# Fitting a minibinder to a Pseudomonadaceae partitioning protein

The starting design is a 76-residue minibinder with three helices, and it has no reliably predicted way of sitting on its target, a partitioning protein from Pseudomonadaceae.

The target sequence, which may be one domain of the protein: MNTAAFASVAAYLLAMAVTAPEPVGLTVGVTTIVDVQQHYTIIDRIGTSYTGGPVLNLSEWEINIDGVTDIQLAFNAEGILDVATVKADKLHLDEVLNGLSNQLQISADQSSLGFENVTFMSGTIEVVVESHPLDPQFTVNYISAGFKHARIQAQRQYA

The starting binder: MSEEERRRTARIIRLHSKRVDMGGLMTKEDRERHYREFSEAVDELHRQGYLTDEEYAEYKLRLEAYKAYQAEVLKR

Modelled complex:
């Protein structure tokens, strides 16, 4: 894989936000678990997603972008990517937030008490930037509408 | 404590931190299991002398703060 075309964390995370499949190769709603198994190293299976498929941790070595520290993927029961989560060093947080703000509309800002939680919309995909004051990294989540709906339904159940 | 022991401790914390960070993507059962396993790992590292009392308290605080944050985020 040629990820050398992304010189920075911000360029990589912005490219994922506009639902372009290259060079990342991870497109929410399109990428299958088979695609991932063929092109990436899966280092852990963490649990079951709200939409019935596995939650996987990938080796960030294949992305090979300095500052990206973790990549985690949630699939639905049909094996389609519903969420991609990328963690990066907080040194890049402001650049990422600025870049997303220039290209996408903010749909929610729930930041408080040192926590940052800013939601952007790219079509039907939610792009959520989260930063926790005790974590030296921040997270960008690329979330399908179907996954968001399923999570809300699961949270309303009394089980 | 040797450099190897420091690296091993860091790897264990990193593994469990990654799993805890996924709390918003998975079922409550899986999420709570990862919280428990993180806490148990921190307890064991402390018992073995690989964490100071200050580090131990900090990791326990971080876990509880993260659990509270995740509970708020998941209401959305």
């Amino acid at each position: 894989m040629n990820t050398a075309a992304f010189a920075s964390v911000a360029a990589y995370l912005l490219a994922m936000a506009v639902t372009a499949p290259e060079p990342v190769g991870l497109t929410v709603g399109v990428t299958t678990i088979v695609d991932v198994q063929q092109h990436y190293t899966i280092i852990d299976r963490i649990g079951t997603s709200y939409t019935g498929g596995p939650v996987l941790n990938l080796s960030e070595w294949e992305i090979n972008i300095d500052g990206v520290t973790d990549i985690q993927l949630a699939f639905n029961a049909e094996g389609i990517l519903d969420v991609a989560t990328v963690k990066a060093d907080k040194l890049h947080l402001d650049e990422v937030l600025n870049g997303l703000s220039n290209q996408l509309q903010i749909s929610a800002d729930q930041s408080s008490l040192g926590f940052e939680n800013v939601t952007f919309m790219s079509g039907t995909i939610e792009v959520v930037v989260e930063s926790h004051p005790l974590d030296p990294q921040f997270t960008v989540n690329y979330i399908s509408a179907g996954f968001k709906h399923a999570r809300i339904q699961a949270q309303r159940q009394y089980a | 404590m040797s450099e190897e022991e420091r690296r091993r401790t860091a790897r264990i914390i990193r593994l469990h931190s990654k799993r805890v960070d996924m709390g918003g993507l998975m079922t409550k059962e899986d999420r709570e299991r990862h919280y428990r396993e993180f806490s148990e790992a921190v307890d064991e590292l402390h018992r073995q002398g690989y964490l100071t009392d200050e580090e131990y308290a900090e990791y326990k605080l971080r876990l509880e703060a993260y659990k509270a944050y995740q509970a708020e985020v998941l209401k959305r």

All structures and binding effects here are computed rather than measured, so they may be mistaken. Each variant is built on and compared with the parent, meaning the best design up to that point.

## Along the first and third helices

L74T, in the binder's third helix, leaves predicted binding about the same. The smaller, more polar threonine rests against target Q155, but the parent's placement is too uncertain for a comparison with leucine. L74 stays.

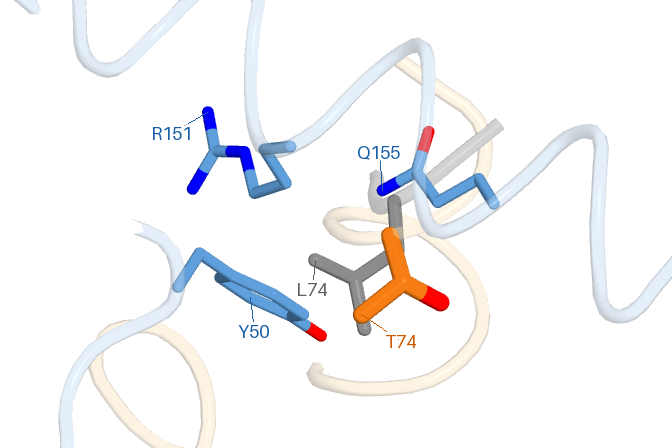
L74T with target Y50, R151 and Q155, showing the old side chain in gray, the new one in orange and target residues in blue. In every panel, a dashed line is a polar contact in that particular model; some don't hold up in repeat predictions, and the text doesn't count them.

R62W+Y69Q, also in the third helix, is expected to make little difference. One substitution trades a positive charge for a large aromatic ring, and the other trades a ring for an amide. Neither parent nor variant docks convincingly, so there are no contacts to interpret, and the pair is dropped.

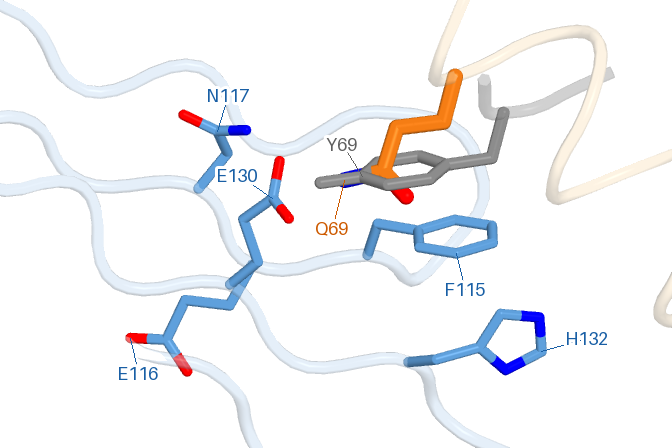
Y69Q with target F115, E116, N117, E130 and H132.

D21A, in the first helix, has no clear effect on predicted binding. It removes a negative charge, and the binder's position on the target remains unresolved. The starting design is still the parent.

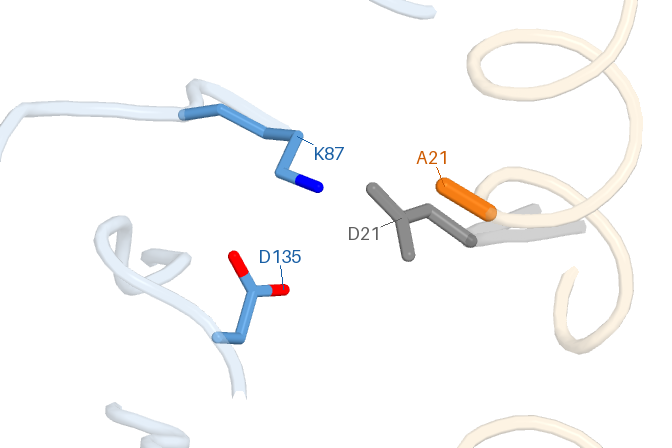
D21A with target K87 and D135.

With K75H, at the end of the third helix, predicted binding is essentially unchanged. The histidine only grazes target Q155, probably too little contact to matter, and the lysine has no dependable placement to compare it with. K75 is retained.

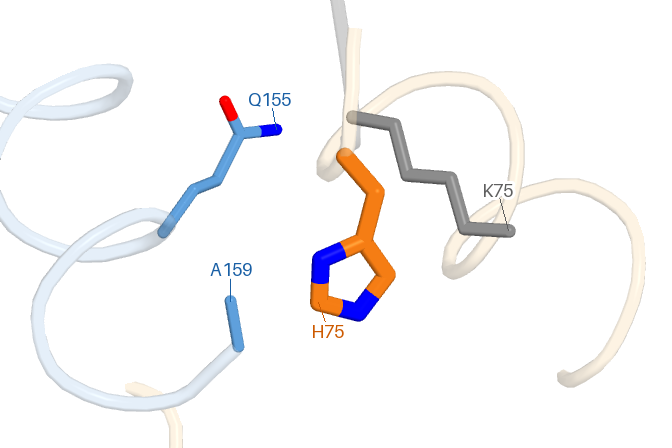
K75H with target Q155 and A159.

## The connecting loop and its flanking helices

T27L, in the loop between the first two helices, is predicted to strengthen binding. Where the parent has no settled position, L27 lies against target T48, S49 and Y50, and its backbone forms a hydrogen bond with that of T48. A backbone bond does not require leucine, so the likely benefit is the larger nonpolar side chain, which covers this stretch of the target and may hold the loop in place. This variant becomes the parent.

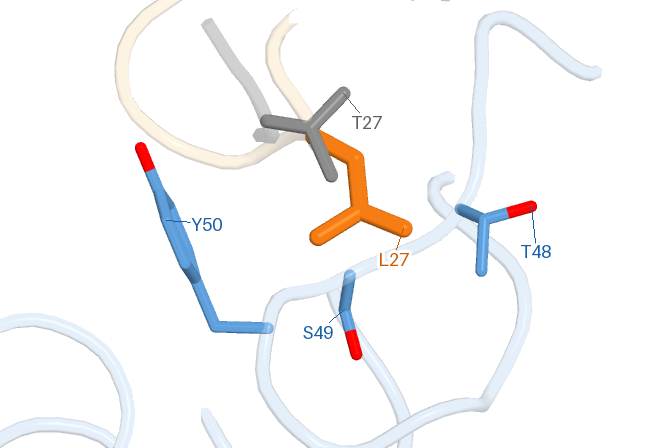
T27L with target T48, S49 and Y50.

D30L, early in the second helix, is expected to hurt binding. The parent's D30 sits against target G47 and hydrogen-bonds to the backbone of T48, right beside the binder's loop. Leucine's side chain cannot make that bond, which may be why the variant no longer has a well-defined place on the target. D30 stays.

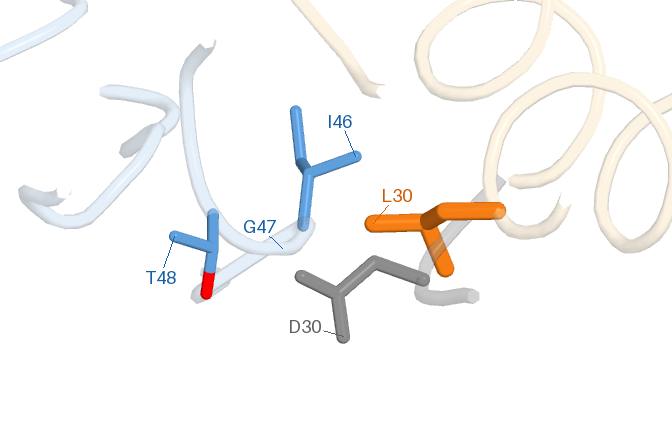
D30L with target I46, G47 and T48.

K18R, in the first helix, leaves predicted binding about level. The lysine leans on target D70. Arginine keeps that contact and forms salt bridges with target E60 and D70, while its backbone hydrogen-bonds to Q72. The added bonds bring no evident benefit, perhaps because pairing charges also means stripping water from them. The parent keeps K18.

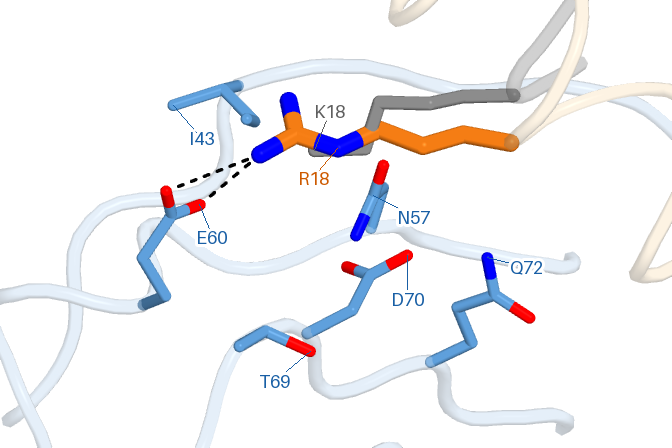
K18R with target residues including E60, D70 and Q72.

With G24P, near the end of the first helix, predicted binding is much stronger. The glycine only brushes target Y50 and R151, whereas the proline's backbone accepts a hydrogen bond from R151. Further hydrogen bonds appear from binder D21 to target Q72 and from binder R33 to the backbone of target I46. Glycine is very flexible and proline's ring restricts the backbone, so the substitution plausibly fixes the turn into the loop in a shape that suits the target. P24 is carried forward alongside L27.

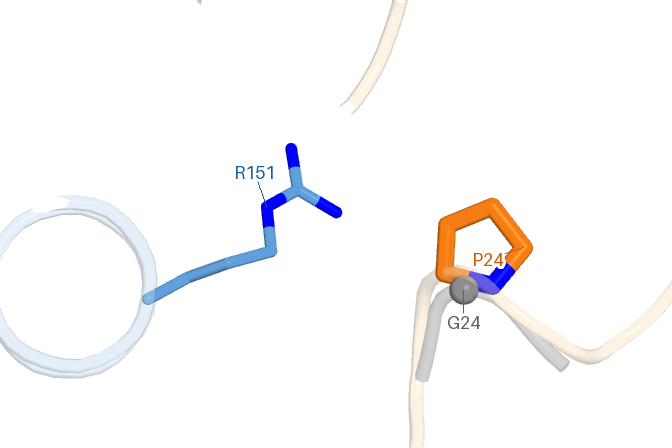
G24P with target R151.

K18N is expected neither to help nor to hurt appreciably. In this parent, K18 makes a salt bridge with target D70, while the neutral asparagine touches and hydrogen-bonds to both D70 and K87. Nearby packing shifts, with binder M22 moving from target N57 to T85, and the hydrogen bonds from binder D21 and P24 are lost. Gains and losses may cancel. Lysine, arginine and asparagine all seem acceptable here, and K18 remains.

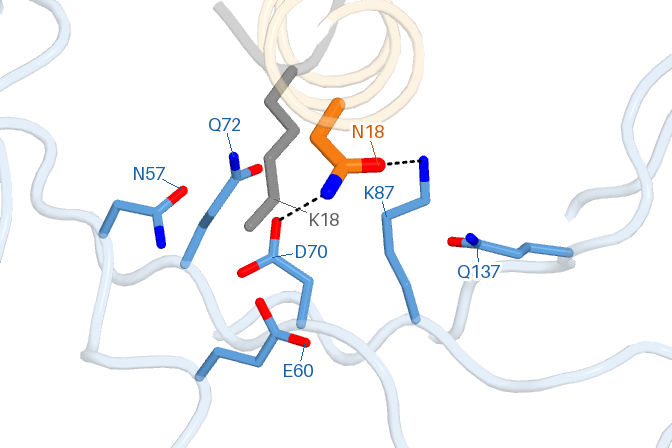
K18N with target residues including N57, D70 and K87.

L27A+A65V, in the loop and third helix, is predicted to weaken binding. A27 keeps the backbone bond to target T48 but gives up leucine's packing against T48, S49 and Y50. V65 makes fuller contact with target L134 than alanine does. Hydrogen bonds from binder R33 to target I46 and from binder Y69 to target E130 also disappear. The lost loop packing is a likely cause, although the substitutions are not tested separately. Neither is kept.

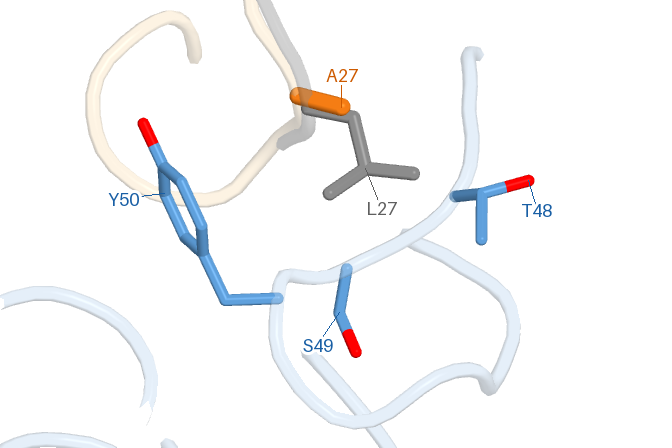
L27A with target T48, S49 and Y50.

D30L, now made in the parent carrying P24, gives much weaker predicted binding. The aspartate again touches target G47 and bonds to the T48 backbone, and with leucine the binder again cannot be placed reliably. The proline apparently does not make up for losing this polar contact, and the parent stands.

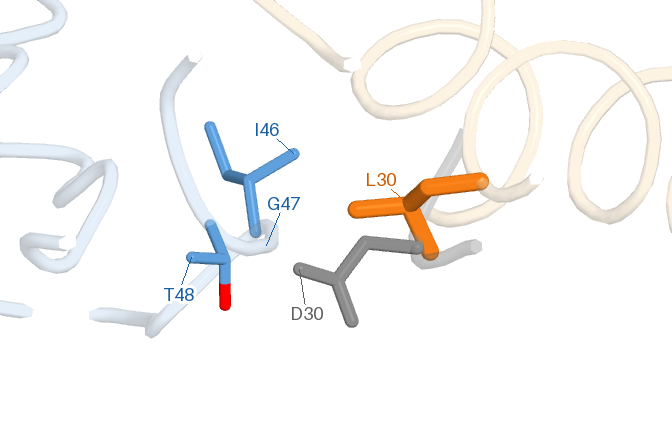
D30L in the P24 parent, with target I46, G47 and T48.

## Facing the target's strands and C-terminal helix

L25F+L74I, at the ends of the first and third helices, is expected to help binding. L25 touches target V55, Q72 and V83, whereas the larger F25 spans V83, T85, N141 and I143 on the strands and F147 on the helix. That partly nonpolar patch is a natural home for an aromatic ring. I74 meets target R151 and Q155, just as leucine does.

Elsewhere, binder R14 gains salt bridges with target E60 and D70 and a hydrogen bond to the T69 backbone, while binder D21, M22 and R33 give up contacts. The contacts change more at position 25 than at 74, but the credit belongs to the pair, and both pass into the new parent.

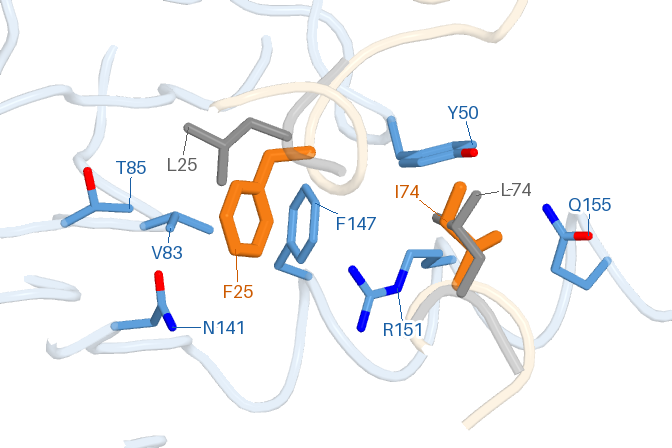
L25F+L74I with target Y50, V83, T85, N141, F147, R151 and Q155.

Predicted binding is weaker with V73L, in the third helix. Valine skims target E130 and R151, and the longer leucine adds only a glancing contact with N117. Binder I74 loses its packing against target R151, though binder F25 gains a backbone hydrogen bond with target Y50. Leucine may nudge the helix end out of position, but its own contacts do not explain the result. V73 stays.

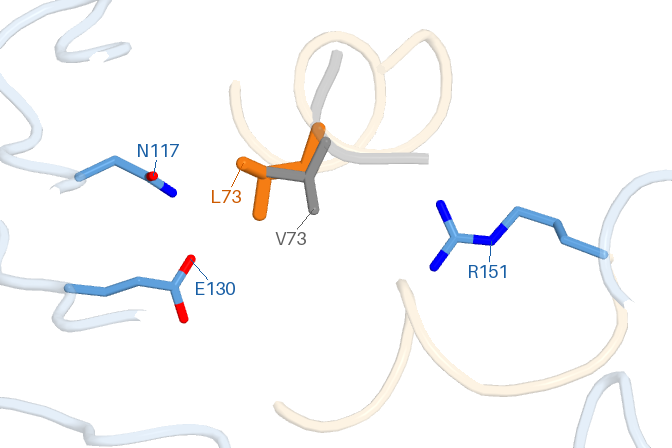
V73L with target N117, E130 and R151.

P24F is predicted to weaken binding greatly. Phenylalanine lies against target E130, but the backbone bond to R151 is gone. Binder F25 loses contact with target T85, as does binder L27 with target S49, and new backbone bonds from binder F25 and I74 evidently do not compensate. Both tiny glycine and bulky phenylalanine fall far behind proline, which suggests that backbone shape matters more here than side-chain size. P24 is retained.

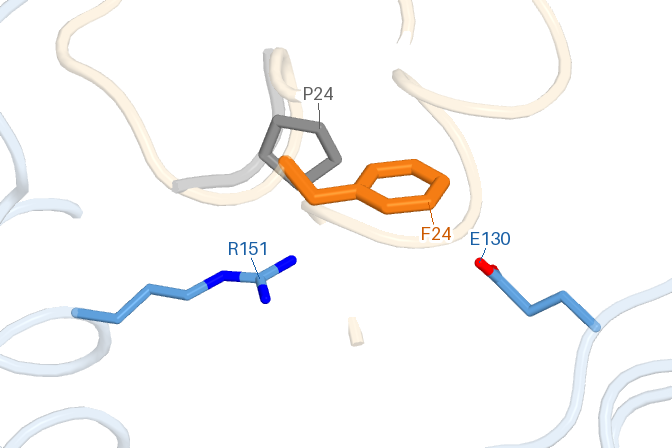
P24F with target E130 and R151.

## The second helix against the target's strand

H34N is expected to hurt binding. The histidine both hydrogen-bonds to the backbone of target I46 and presses against that residue. Asparagine preserves the bond without the packing, and binder I74 also loses its contact with target R151. The ring's surface therefore seems to contribute something that a small amide cannot, and H34 stays.

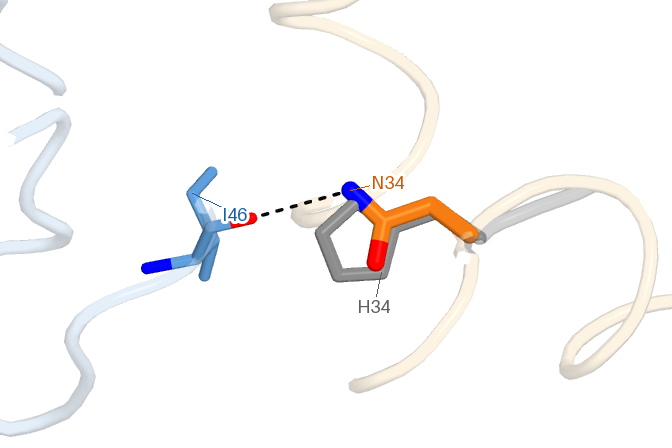
H34N with target I46.

D30N leaves predicted binding about where it is. Like aspartate, asparagine sits on target G47 and hydrogen-bonds to the T48 backbone. Taken with the leucine variants, this suggests that the position needs a hydrogen-bonding group and can do without the negative charge. The parent is unchanged.

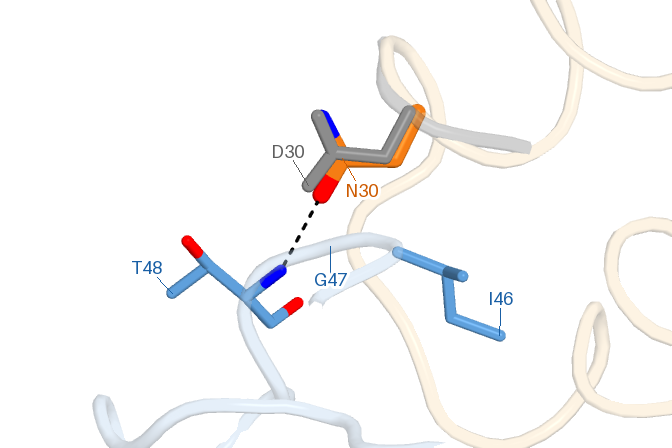
D30N with target I46, G47 and T48.

## What this target wants from a binder

The best design is the starting sequence with G24P+L25F+T27L+L74I. Its predicted binding is much stronger than at the start, and its interface is modelled with confidence.

Its sequence: MSEEERRRTARIIRLHSKRVDMGPFMLKEDRERHYREFSEAVDELHRQGYLTDEEYAEYKLRLEAYKAYQAEVIKR

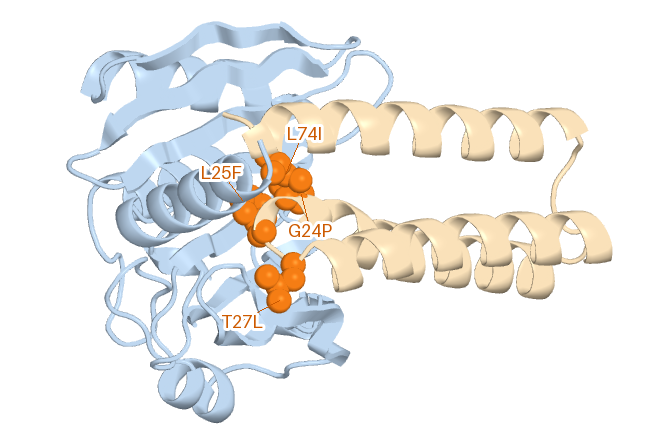
The final complex, with the target in pale blue, the binder in pale orange and the side chains from G24P+L25F+T27L+L74I as orange spheres.

The predictions favor a binder that grips the target from I46 to Y50 with both hydrogen bonds and close packing. On the binder, that means a sizeable nonpolar side chain such as leucine at 27, aspartate or asparagine at 30, and a residue that both bonds and packs, such as histidine, at 34. Just before the loop, they favor proline at 24, probably for its rigidity. They also favor phenylalanine at 25, over the target's V83, I143 and F147 patch, together with isoleucine at 74.

Around this core, binder R14, K18 and R19 pair with acidic target residues, M22 and M26 cover target I46 and V55, and Y66 and Y69 rest on target F115. The variants say little about most of these, though position 18 accepts several polar side chains.

The predictions argue against leucine at 30 or 73, glycine or phenylalanine at 24, asparagine at 34 and probably alanine at 27. They also caution against judging a substitution by its added bonds alone, since the new salt bridges of K18R bring no clear gain in predicted binding.